The target is a ubiquitin-like domain-containing protein from a Nitrososphaeria archaeon.

Target sequence: MGCPWFLVLSTELRVVVVPLVGRPRRIVVETDPRAPVSSLKEAVCRLLNLPVESFRLAFRGRVLSDSASLEEEGVREGESYYLFPGVVGG

Starting nanobody, numbered sequentially: QVQLVQSGGGLVQAGGSLRLSCAASVREFDILSVGWYRQAPGKQRELVADIEGPGMIIYADSGKGRFTISRDNAKNTVYLQMNRLKPEDTAVYYCHAEFKGEYPNQAWGQGTQVTVSS

All structures and mutation effects here are computed predictions, not measurements.

Trial 1 changes the binder's E to S at position 28 and I to R at position 51. The pair is predicted to hurt binding. E28 has no steady contact, while I51 in CDR2 rests against target W5. Arginine may suit that aromatic patch poorly, but the variant has no reliable pose to show it.

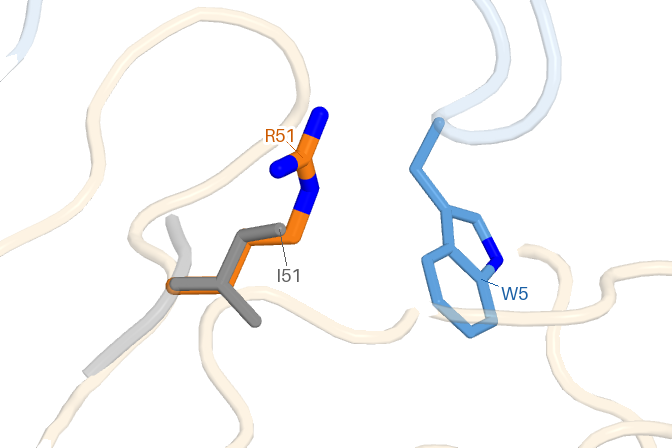
Position 51, I to R, near target W5, with the old side chain gray, the new one orange and target residues blue. Throughout, dashed lines are the polar contacts of just the one model drawn; the description keeps to bonds found in a majority of the models.

Trial 2 changes E to Y at position 52 and I to M at position 58, both in CDR2. Binding-wise, the modelled variant is greatly improved, and its pose shifts. Y52 gives up glutamate's salt bridge to target R46 and lies against the helix at E42, A43 and R46. M58 keeps isoleucine's contacts with target V29, A43 and L47 and adds I27 and V44. Broader nonpolar contact across helix and strand plausibly explains the gain, though neither mutation is isolated. This becomes the baseline.

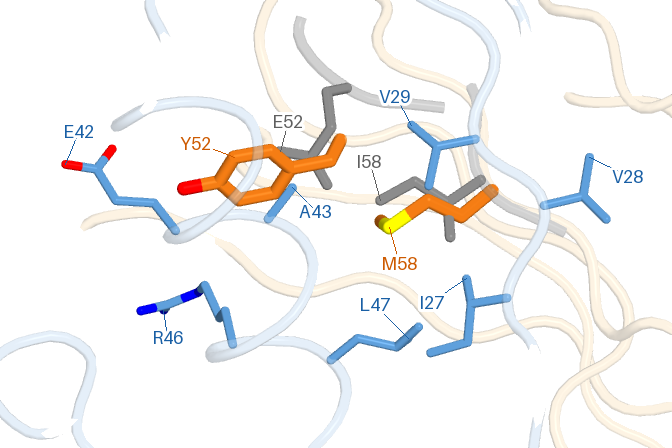
The mutations at 52 and 58 with target I27, V29, E42, A43, R46 and L47.

Trial 3 changes P to K at position 54 and E to Q at position 98. Once these are made, the predicted interaction stays about level with the baseline. K54 loses proline's faint contact with target W5 and L9. In CDR3, Q98 only grazes target R46, so glutamate's salt bridge there seems dispensable.

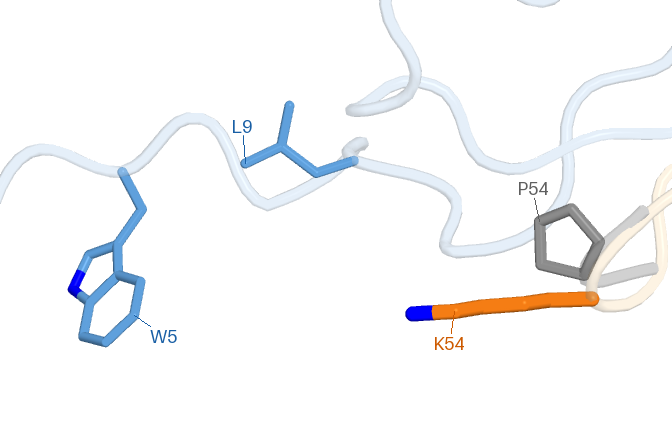
Position 54, P to K, near target W5 and L9.

Trial 4 changes Y to K at position 52 and I to H at position 57. The computed affinity declines steeply, with no dependable pose. Lysine replaces the ring on the helix with a positive charge that target R46 may repel. Histidine could also disturb position 57, where isoleucine touches target T11 and bonds backbone to backbone with E30.

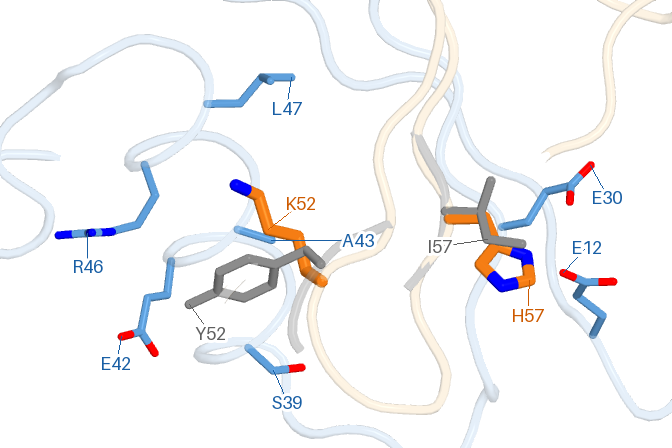
The mutations at 52 and 57 with target E30, E42, A43 and R46.

Trial 5 changes L to H at position 32 and Y to I at position 52. The target is expected to find this a far looser partner. In the baseline, L32 in CDR1 and Y52 both lean on target R46. Replacing both may strip away that packing, although the new placement is uncertain.

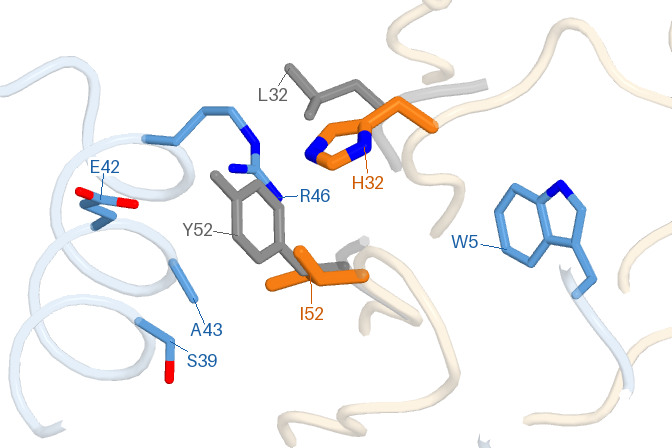
The mutations at 32 and 52 with target W5, E42, A43 and R46.

Trial 6 changes G to F at position 53 and G to S at position 55. This binder is predicted to stick about as well as the baseline. F53 newly brushes target L7, and S55, like glycine, only skims the area around T11 and E30. Binder I57 gains contact with target V8, while binder D61 loses its backbone bond to R26, perhaps an even trade.

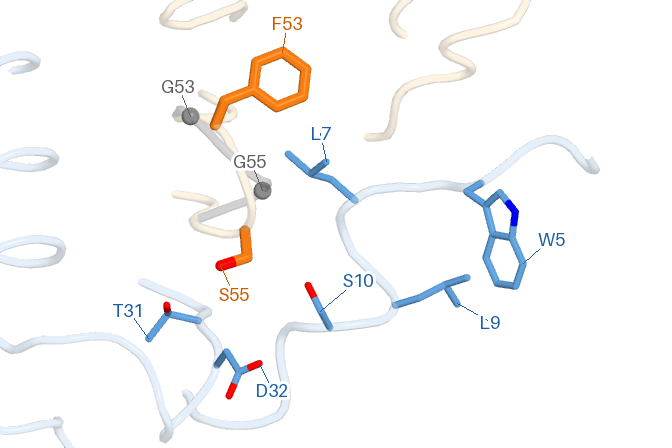
The mutations at 53 and 55 with target L7, S10, T31 and D32.

Trial 7 changes P to S at position 54 and M to F at position 56. The pair hurts predicted binding badly and leaves no credible pose. Flexible M56 nestles against target V29, T31, S39 and L40, where a rigid ring may not fit. Since P54 makes little contact and gave way to lysine in trial 3, phenylalanine is the likelier cause.

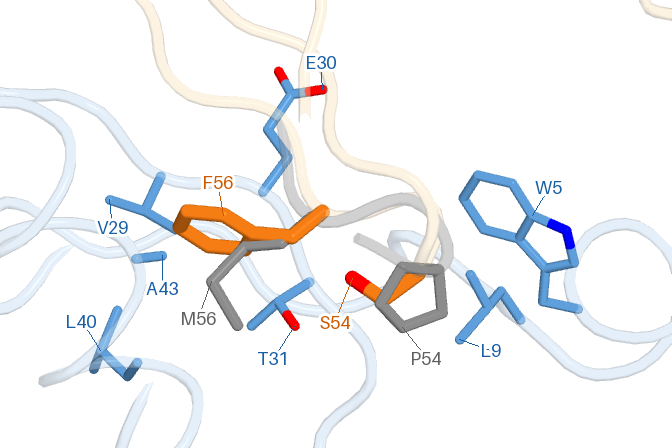
The mutations at 54 and 56, laid onto the baseline pose, near target W5, V29, T31 and L40.

Trial 8 changes L to Y at position 32 and Y to M at position 52. In predicted binding, the variant is severely impaired and cannot be placed reliably. Both original residues touch target R46. Methionine may be a poor substitute for a flat ring, or tyrosine too bulky at 32.

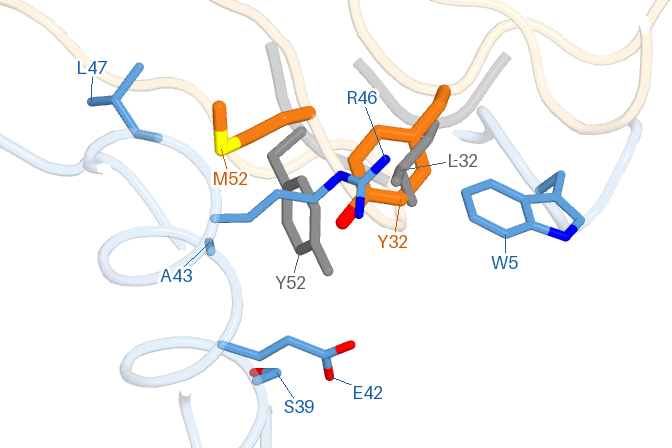
The mutations at 32 and 52 with target E42, A43 and R46.

Trial 9 changes I to K at position 57 and N to K at position 105. With these in place, the modelled interaction is strengthened. K57 keeps the backbone bond to target E30 but drops isoleucine's contact with T11. Position 105 in CDR3 makes no steady contact before or after. The contacts do not explain the gain, though added positive charge may suit the acidic area around E30. Both mutations join the baseline.

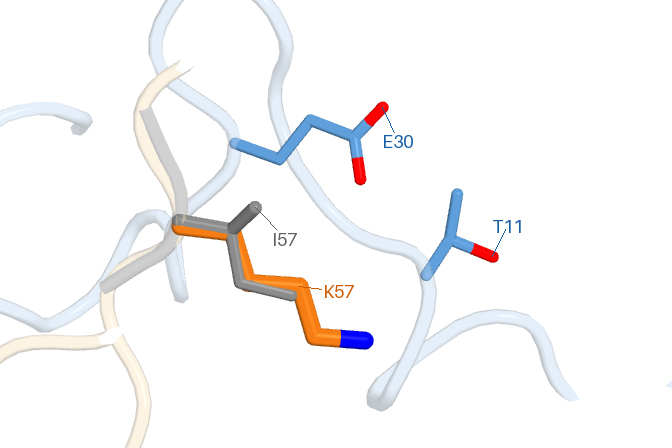
Position 57, I to K, with target T11 and E30.

Trial 10 changes S to T at position 33 and Y to W at position 52. Predicted affinity falls sharply, and no firm pose emerges. Y52, now resting on target A43 and R46, may leave no room for a larger ring. S33 has no steady contact, but mutating it could reshape CDR1.

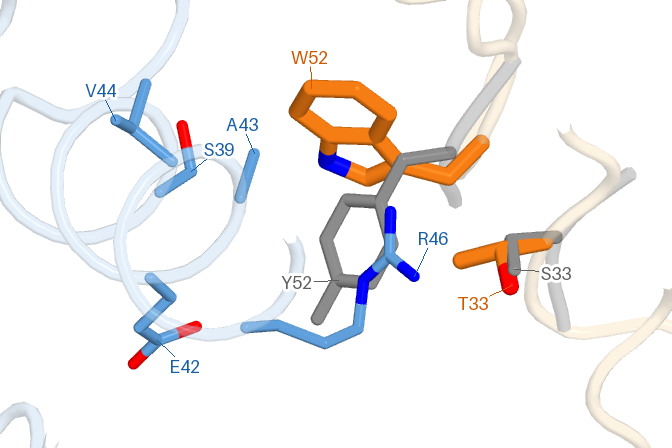
The mutations at 33 and 52, laid onto the baseline pose, near target A43 and R46.

Trial 11 changes D to E at position 50 and Y to E at position 59. The target is predicted to find this a much looser partner, with no settled pose. D50 touches target L47, while Y59 bonds through its backbone to target V28 and lies against E30. Glutamate at 59 could repel E30.

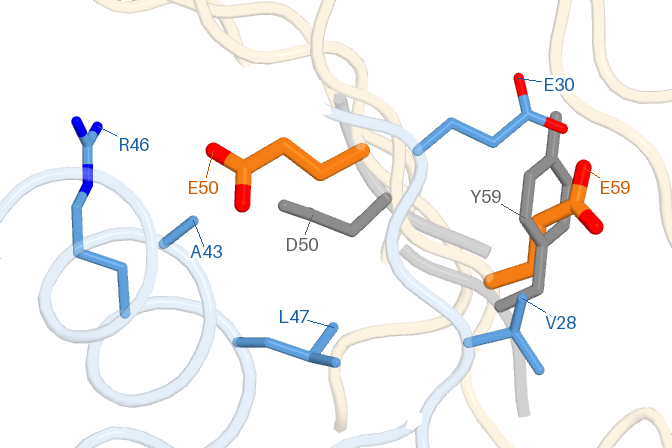
The mutations at 50 and 59 with target V28, E30 and L47.

Trial 12 changes D to Q at position 50 and Y to S at position 59. The modelled binder holds on about as well as the baseline. Q50 only grazes target L47. S59 loses the ring's contact with target E30 but retains the backbone bond to V28, which binder D61 now also touches. The ring at 59 appears optional, at least in this pairing.

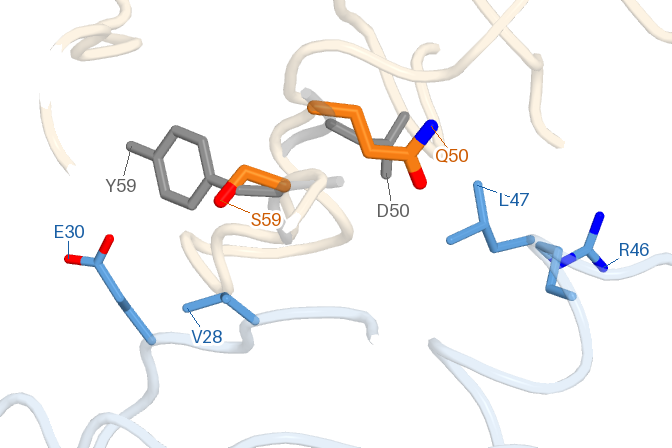
The mutations at 50 and 59 with target V28, E30, R46 and L47.

Trial 13 changes D to A at position 50 and K to R at position 57. The pair is roughly neutral for predicted binding. R57 keeps the backbone bond and adds salt bridges to target E12 and E30, and binder Y52 gains a hydrogen bond to E42. Meanwhile, A50 scarcely reaches target L47 and binder Y59 loses contact with E30, which may offset those additions.

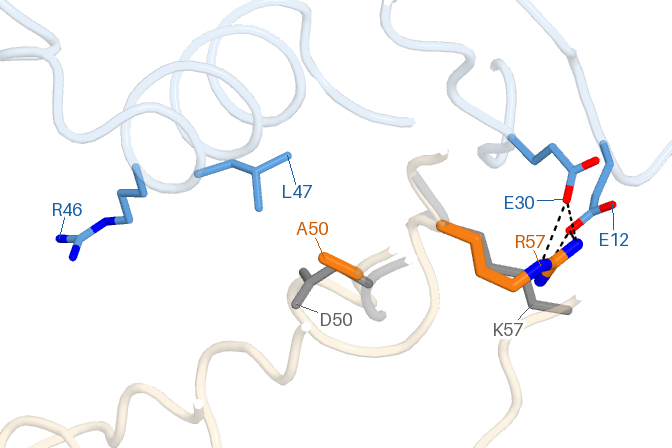
The mutations at 50 and 57 with target E12, E30 and L47.

Trial 14 changes Y to T at position 52 and Y to N at position 59. As for binding, the computed variant is much worse and lacks a trustworthy pose. The rings against target A43 and R46 and against E30 are both gone. Because 59 accepted serine earlier, suspicion falls more on the short threonine at 52.

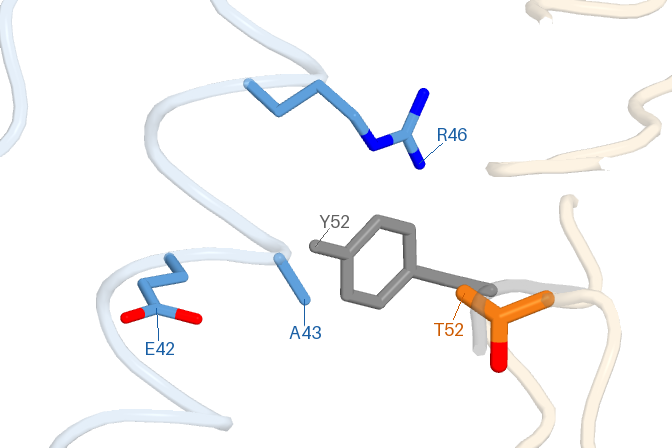
Position 52, Y to T, laid onto the baseline pose, near target E42, A43 and R46.

Trial 15 changes D to M at position 50 and M to L at position 58. After these mutations, the predicted interaction is essentially preserved. M50 touches target L47 as aspartate does. L58 matches methionine's contacts with target I27, V29, A43, V44 and L47, suggesting that either nonpolar chain fills this site.

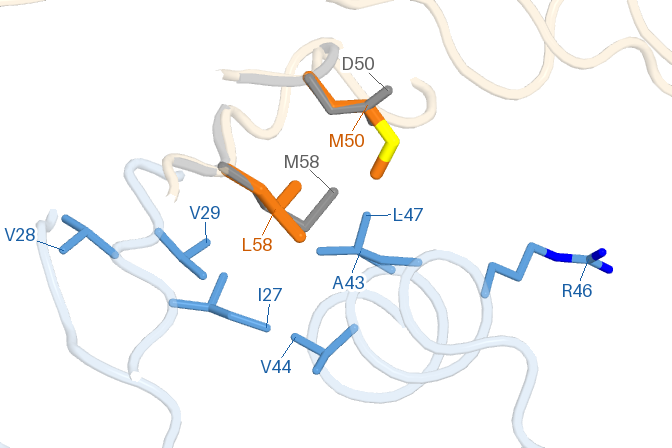
The mutations at 50 and 58 with target I27, V29, A43, V44 and L47.

Trial 16 changes S to F at position 33 and Y to F at position 52. Expected affinity drops heavily, and the pose is unresolved. Position 52, beside target A43 and R46, loses only a hydroxyl. That group may matter, but the large ring at 33, previously out of steady contact, could equally be responsible.

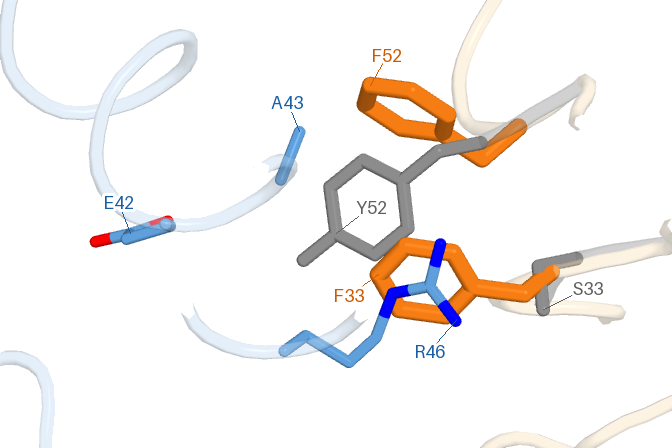
The mutations at 33 and 52, laid onto the baseline pose, near target E42, A43 and R46.

Trial 17 changes S to R at position 33 and Y to H at position 59. The target should, by prediction, find this a far weaker partner, with no convincing pose. Histidine may disturb the pairing with target V28 and the contact with E30. However, every variant at 33 fares badly, hinting that the small serine supports the binder's own shape.

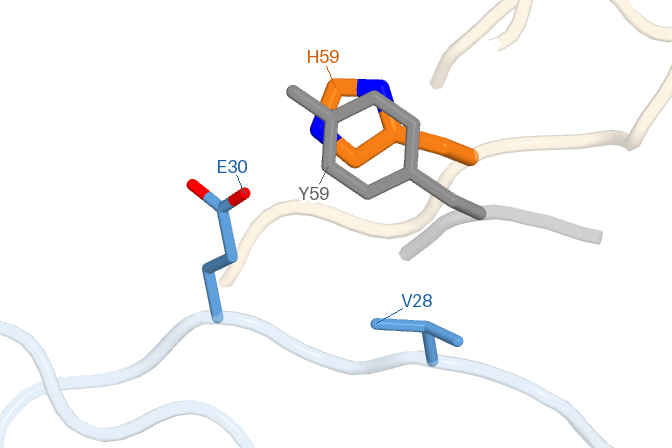
Position 59, Y to H, with target V28 and E30.

The best design comes from trial 9 and carries Y52, K57, M58 and K105. It is predicted to bind far better than the start, with moderate confidence in its interface.

Final sequence: QVQLVQSGGGLVQAGGSLRLSCAASVREFDILSVGWYRQAPGKQRELVADIYGPGMKMYADSGKGRFTISRDNAKNTVYLQMNRLKPEDTAVYYCHAEFKGEYPKQAWGQGTQVTVSS

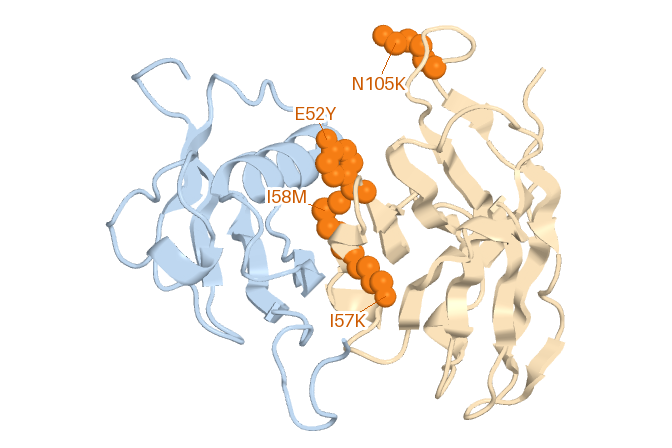
The final complex, with the target pale blue, the binder pale orange and the mutated side chains as orange spheres.

The predictions favor a binder whose CDR2 runs along the target's strand while covering the neighboring helix. Backbone bonds from binder 57, 59 and 61 to target E30, V28 and R26 align it. Methionine or leucine at 58 fills the nonpolar patch of target I27, V29, A43, V44 and L47, and methionine at 56 covers V29, T31, S39 and L40. Tyrosine is favored at 52, against target A43 and R46, and lysine or arginine suits 57, near E30. Binder L47 and D50 touch target L47, with alanine, glutamine or methionine also tolerated at 50. Binder D61 and E98 form salt bridges to target R26 and R46, though the latter appears expendable.

The predictions argue against replacing Y52, L32 or S33, and against arginine at 51, phenylalanine at 56, or glutamate, asparagine or histidine at 59. Each was tried only alongside another mutation, so these cautions remain inferences.